YhbY is a small bacterial RNA-binding protein involved in ribosome assembly. The site examined here was a stretch of helical surface and its adjoining loops, where small hydrophobic side chains lay among charged ones.

Target sequence: MLTSKQRSNLKALAANLQPVAQVGKGGVNENMVKSLSDALEARELIKISVLTNAENEAKETGAALAEALKADCVAVIGRKVILYRRSSRKDFEHVEF

Starting nanobody sequence: QVQLVESGGALVQPGGSLRLSCAASGFTFSILVMRWYRQAPGKEREWVAGMYGYNGDTSYEDSVKGRFTISRDDARNTVYLQMNSLKPEDTAVYYCNVFGSRRYWGQGTQVTVSS

Predicted complex (target, then binder):
Amino acid sequence: MLTSKQRSNLKALAANLQPVAQVGKGGVNENMVKSLSDALEARELIKISVLTNAENEAKETGAALAEALKADCVAVIGRKVILYRRSSRKDFEHVEF
Amino acid sequence: QVQLVESGGALVQPGGSLRLSCAASGFTFSILVMRWYRQAPGKEREWVAGMYGYNGDTSYEDSVKGRFTISRDDARNTVYLQMNSLKPEDTAVYYCNVFGSRRYWGQGTQVTVSS
Repeated sequence: MLTSKQRSNLKALAANLQPVAQVGKGGVNENMVKSLSDALEARELIKISVLTNAENEAKETGAALAEALKADCVAVIGRKVILYRRSSRKDFEHVEF
Repeated sequence: QVQLVESGGALVQPGGSLRLSCAASGFTFSILVMRWYRQAPGKEREWVAGMYGYNGDTSYEDSVKGRFTISRDDARNTVYLQMNSLKPEDTAVYYCNVFGSRRYWGQGTQVTVSS
């Protein structure tokens, strides 16, 4: 579980990230979760947009994604969700925070 | 209407086996996480086993590791708990829990391990 300091540091690192995916009317499904898992393995820290036509609010979507992915929901800012998960790839240069 | 119906609970002797089933119906969403919980008389409900949909990873409470196996049949929209080497301490009502857009619980099935 991330501490408040760790969340603040990760939030700062994520400030200028472009969203890697959008959650829309179809909501969160298994194929999206698989795709986001690949993104987390590649980048560890990602941003997702929750569209205005989405089934659930951004906070609820962030919580659902974090649970389904074994990830941390770093922050929800407006309609952006920031997720972190340490990559399992060998020789990966991990994000320091 | 979303429904989870557990079945397979029974009275069994120590050392025996049971397979619990959790049939899910009425879903308009993806099931993302599947879990089994149990509640013994006079105790709080406790987590037993879980499975993540996206990669199939499973996890178990320490006292059931090696004895219990969670699995699923996507074609039948059913989650299973295979319970082997049952002990009197496993006596409880077993509950299925699934997570998708929200969390859903079944009504429970009674497992009794006794001579």

Residues are numbered sequentially along each chain, not by an antibody scheme. All structures and outcomes were computed, with each effect inferred by comparing predicted interfaces, and none was measured.

At the outset, the nanobody's CDR2 lay over target V33, S37, A68, L69 and K70, its CDR1 touched target N29 and A68, and its CDR3 reached target A64 and E67. Each variant was made from the best design up to that point, called the working design, and compared with it.

## Variant 1: D57T

Against the starting design, the D57T variant lost heavily on predicted affinity. In CDR2, D57 had formed a salt bridge with target K70, and with threonine there the complex could not be modelled reliably. Threonine can hydrogen bond but carries no charge, so the loss of the ion pair was a likely cause. D57 was retained.

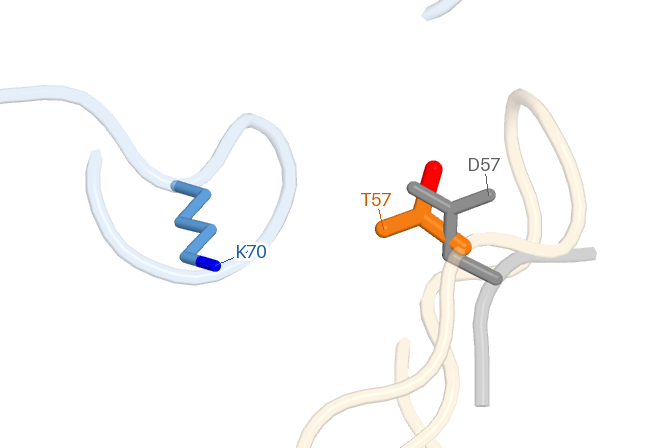
D57T near target K70, with the old side chain in gray, the new one in orange and target residues in blue, as in all the close-ups. Throughout, dashed lines are the polar contacts of just the one model drawn; a bond that most other predictions lack is treated as absent in the text.

## Variant 2: F29G and R103H

Judged against the starting design, F29G with R103H conferred improved predicted binding. Neither phenylalanine nor glycine at CDR1 position 29 touched the target consistently. In CDR3, the salt bridge from R103 to target E67 became a hydrogen bond from histidine. These contacts did not explain the gain, and neither change could be credited alone. Both entered the working design.

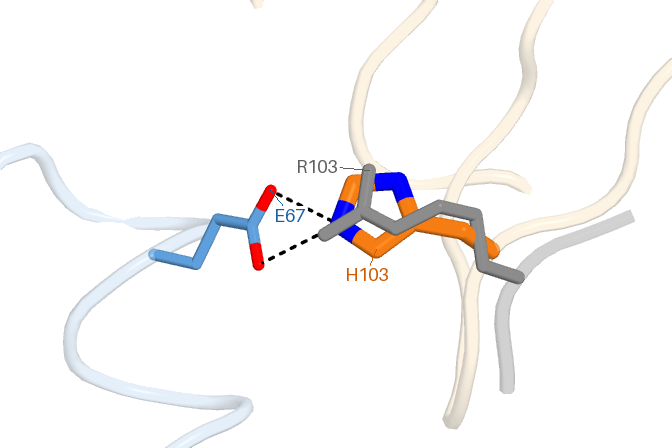
R103H beside target E67.

## Variant 3: G53V

Given G53V, predicted binding rose. Glycine at this CDR2 position had only grazed target E30, whereas valine packed against it, plausibly filling space beside the glutamate's aliphatic stem. Binder R76 also gained a salt bridge to target E30, while binder Y54 left target K34 and packed against K70 and R85. The valine was carried forward.

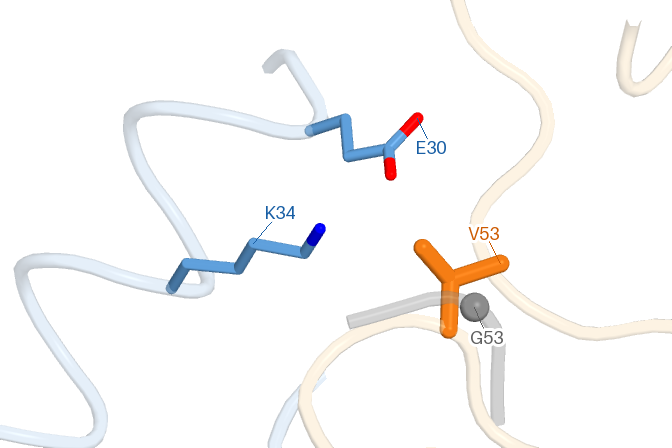
G53V with target E30 and K34.

## Variant 4: R35Q and D57N

The variant combining R35Q and D57N was predicted to perform far worse than the working design. R35 in CDR1 had paired with target E67, and D57 with target K70. Both became neutral amides, and no dependable binding arrangement emerged. The result agreed with D57T in suggesting a need for charge at position 57, but left the contribution of R35 unresolved. Both changes were discarded.

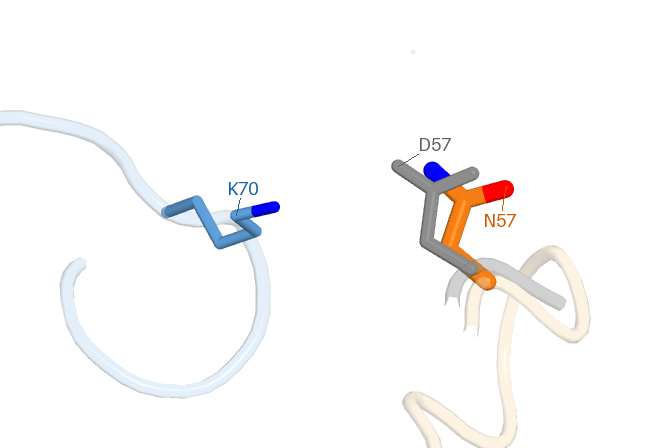
D57N near target K70, with the variant laid onto the earlier design's pose.

## Variant 5: Y52H and S101T

Against the working design, the Y52H and S101T variant lost by a wide margin on computed affinity. Y52 in CDR2 had rested on target A68 and K70, while S101 in CDR3 had only brushed target N56. The variant's placement was uncertain. A smaller, more polar ring at position 52 was the likelier cause, although the threonine could not be excluded. Neither was kept.

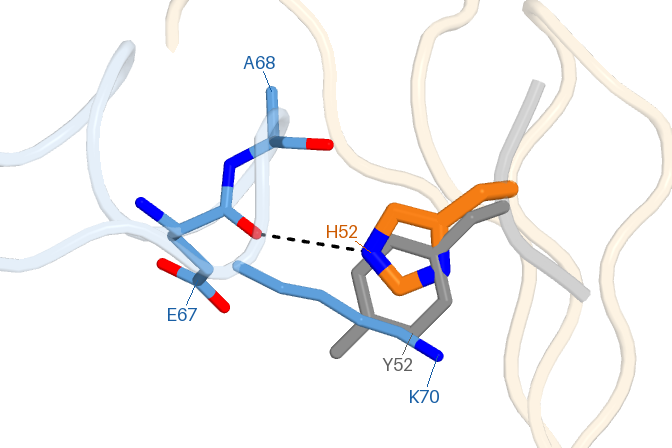
Y52H with target E67, A68 and K70.

## Variant 6: Y54N

Judged against the working design, Y54N conferred greatly diminished predicted binding. This CDR2 tyrosine had packed against target V33, S37, L69, K70 and R85, and without it the nanobody had no well-defined position on the target. Asparagine was probably too short and polar to cover a patch spanning both helices. The tyrosine stayed.

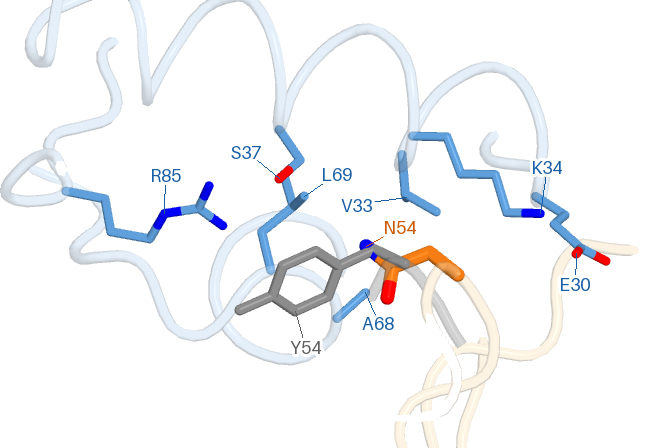
Y54N laid onto the earlier design's pose, among target residues including V33, S37, L69 and R85.

## Variant 7: F99I and G100I

With F99I and G100I in CDR3, predicted binding rose sharply. I99 packed on target A64 and E67 as phenylalanine had, and I100, like glycine, scarcely reached target A64.

The new contacts appeared in CDR1. Binder T28 hydrogen bonded to target E55, and binder G29 and S30 formed backbone-to-backbone hydrogen bonds with target G26 and V28, respectively. Meanwhile, binder L32 left target N29 and E30, and binder Y54 left target R85. The isoleucines may have reseated the nanobody so that CDR1 could pair with the target loop. Both were carried forward.

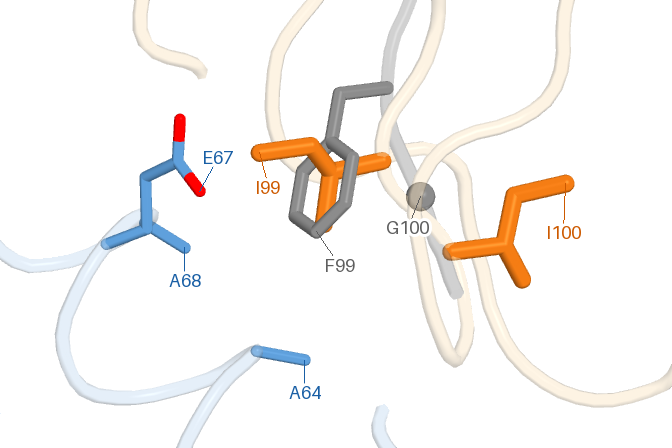
F99I and G100I with target A64, E67 and A68.

## Variant 8: I100L

The I100L variant was predicted to perform worse than the working design. Leucine, like isoleucine, made only marginal contact with target A64, but binder Y54 lost its packing on target A68. Because the two side chains are isomers, the difference suggested a role for shape, with β-branching perhaps helping to hold CDR3 in place. I100 was retained.

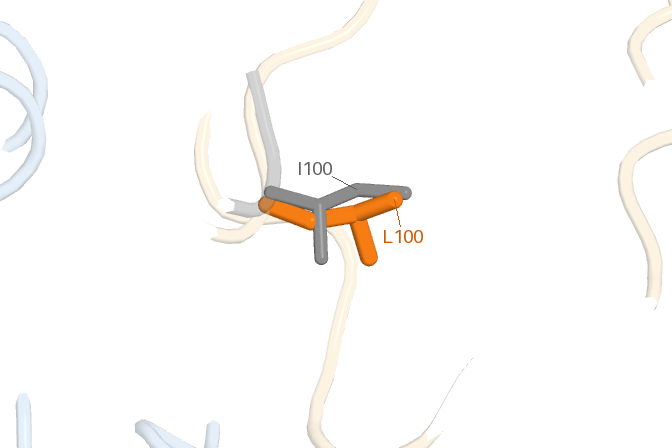
I100L, with no target residue close enough to be drawn.

## Variant 9: L32I and S101K

Against the working design, the L32I and S101K variant lost substantially on predicted affinity. In CDR1, I32 kept leucine's contacts with target V28, V33 and A68. S101 had lightly touched target N56, E60 and A64, whereas lysine packed on E60 without forming a salt bridge. Binder T28 lost its hydrogen bond to target E55, hinting at a disturbed CDR1, though either change could have been responsible. Both were dropped.

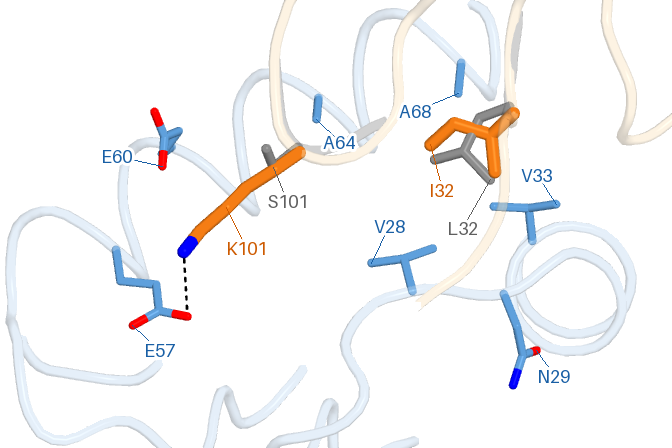
L32I and S101K among target residues including V28, V33, E60 and A68.

## Variant 10: Y52R and Y54D

Judged against the working design, Y52R with Y54D conferred much weaker predicted binding. Together the tyrosines had covered target V33, S37, A68, L69 and K70, and the charged replacements yielded no credible complex. Burying charges against this largely nonpolar patch would be costly, and arginine might also have been repelled by target K70. The working design was unchanged.

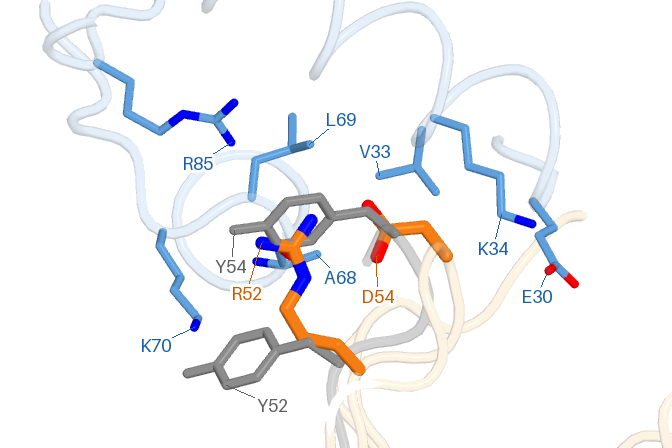
Y52R and Y54D laid onto the earlier design's pose, near target residues including V33, A68, L69 and K70.

## Variant 11: R102G and H103Y

Given R102G and H103Y in CDR3, predicted binding dropped. R102 had packed on target E60, while glycine merely skimmed target A64. Y103 preserved the hydrogen bond to target E67 and added packing there. Binder T28 traded its hydrogen bond to target E55 for contact with G26. The losses, possibly together with a more flexible loop, seemed to outweigh the added packing, and neither change was adopted.

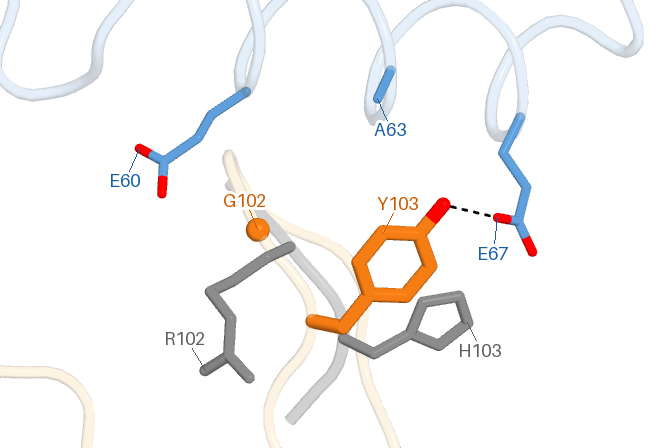
R102G and H103Y with target E60, A63 and E67.

## Variant 12: S30M and V53I

The variant carrying S30M and V53I was predicted to perform much worse than the working design. S30 had touched target N29 and hydrogen bonded to the backbone of target V28 and E30. Methionine packed on N29 and E30 but made neither bond. I53 contacted target E30 as valine had, while binder L32 lost target V33 and binder R102 lost target E60. The missing hydrogen bonds pointed to S30M, though it was not tested alone. Both changes were set aside.

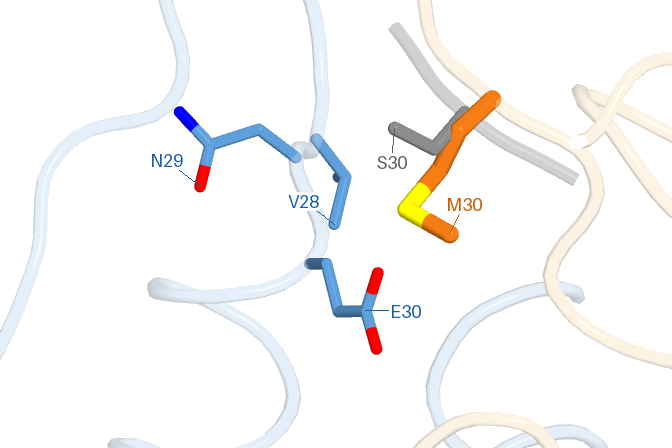
S30M with target V28, N29 and E30.

## Variant 13: Y52H and Y54N

Against the working design, the Y52H and Y54N variant lost severely on modelled affinity. The tyrosines' packing on target V33, S37 and A68 to K70 gave way to an interface that could not be placed with confidence. Each change had appeared in an earlier variant, and the stronger predicted background evidently did not make up for smaller, more polar residues here. Both tyrosines remained.

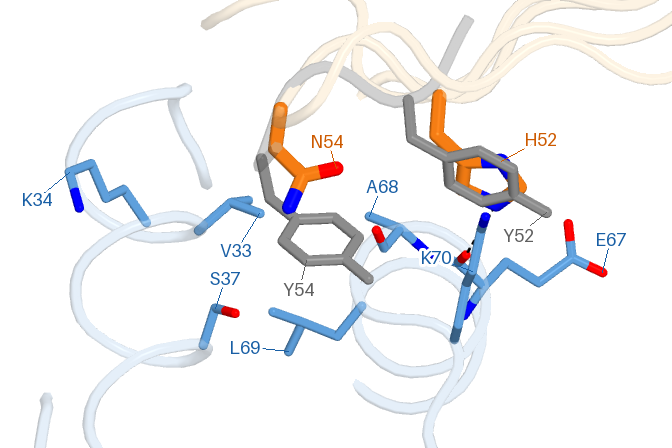
Y52H and Y54N among target residues including V33, S37, A68, L69 and K70.

## Variant 14: I99V

Judged against the working design, I99V conferred essentially no change in predicted binding. The shorter valine kept contact with target A64 but not E67, on which binder H103 now packed. Binder R102 also lost contact with target E60. A small branched hydrophobe thus appeared sufficient at this position, but with no gain, I99 was kept.

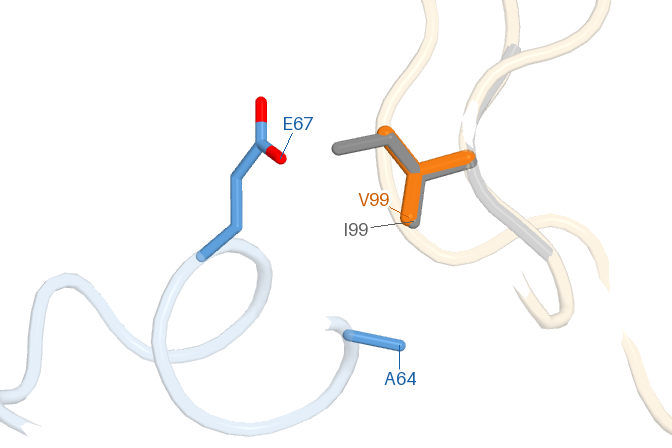
I99V with target A64 and E67.

## Variant 15: Y52V

Given Y52V, predicted binding dropped steeply. Valine still touched target K70 but no longer A68. Binder Y54 shifted from target L69 and K70 toward K34 and a hydrogen bond with S37. Binder V33 gained contact with target E67, and binder S30 lost its bond to the backbone of target E30. This isolated change suggested that the ring at position 52 both covered the target and helped position Y54, so it was retained.

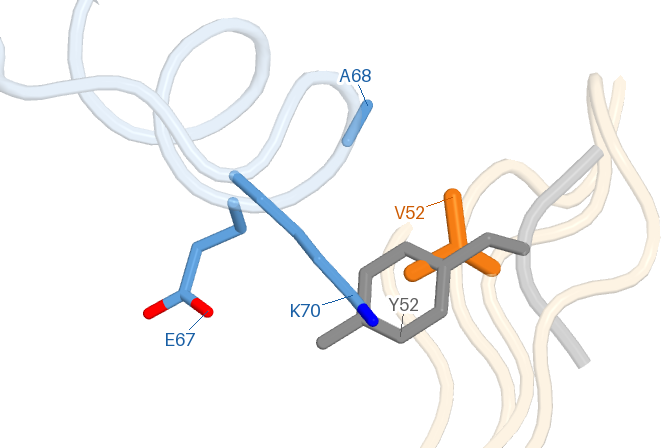
Y52V with target E67, A68 and K70.

## Variant 16: Y54L and R102H

The Y54L and R102H variant was predicted to perform far below the working design. Leucine preserved packing on target V33, S37 and L69 but lost A68 and K70. H102 kept contact with target E60 and added a hydrogen bond, and binder V33 reached target E67. Hydrophobicity without the tyrosine's breadth was probably insufficient, although losing the charge at position 102 may have contributed. Neither change was kept.

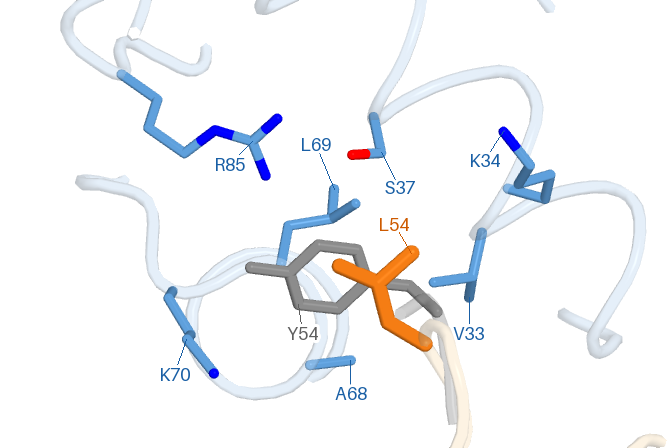
Y54L among target residues including V33, S37, A68, L69 and K70.

## Variant 17: G29F and Y52I

Against the working design, the G29F and Y52I variant lost heavily on predicted affinity. The restored phenylalanine packed on target G26, G27 and E55, but the backbone bond from position 29 to target G26 disappeared, as did the hydrogen bonds from binder T28 and S30. I52 still touched target A68 and K70. Despite new contacts from binder L32, V33 and Y54, crowding of CDR1, loss of the ring at position 52, or both appeared to dominate. The changes were discarded.

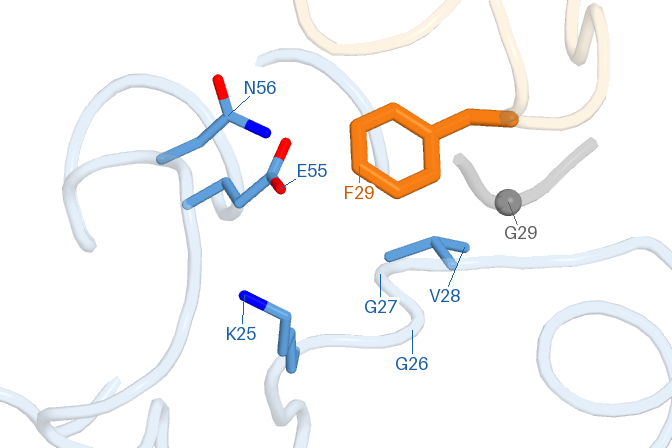
G29F beside target residues including G26, G27, V28 and E55.

## The resulting design and its site

The best design was the one formed in variant 7, carrying F29G, G53V, F99I, G100I and R103H. It was predicted to bind far better than the starting nanobody, and its interface was modelled with confidence.

Final nanobody sequence: QVQLVESGGALVQPGGSLRLSCAASGFTGSILVMRWYRQAPGKEREWVAGMYVYNGDTSYEDSVKGRFTISRDDARNTVYLQMNSLKPEDTAVYYCNVIISRHYWGQGTQVTVSS

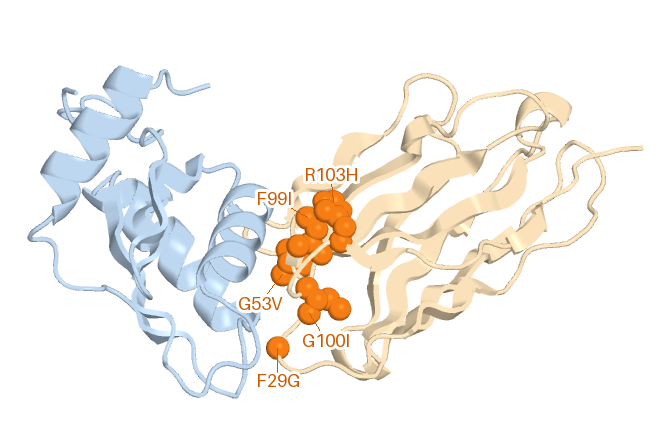
The whole final complex, with the target in pale blue, the binder in pale orange and side chains that differ from the start as orange spheres.

The predictions favored a binder anchored by large aromatic side chains, Y52 and Y54, on the patch formed by target V33, S37, A68, L69 and K70. Around this core they favored an acidic D57 facing target K70 and a compact hydrophobe, V53, against target E30. Target E67 was met by binder R35 and H103, and target E30 by framework R72, although their individual contributions were not established.

In CDR1, the favored arrangement had small residues, T28, G29 and S30, hydrogen bonding to target E55 and the backbone around G26 to E30, with binder L32 packed alongside. In CDR3, isoleucine or valine suited position 99 against target A64, isoleucine was preferred to leucine at position 100, and R102 lay on target E60.

The predictions argued against replacing either tyrosine with an aliphatic, smaller polar or charged residue, and against neutralizing D57. Less certainly, because these changes came in pairs, they disfavored bulk at positions 29 and 30, where added packing came with the loss of backbone hydrogen bonds.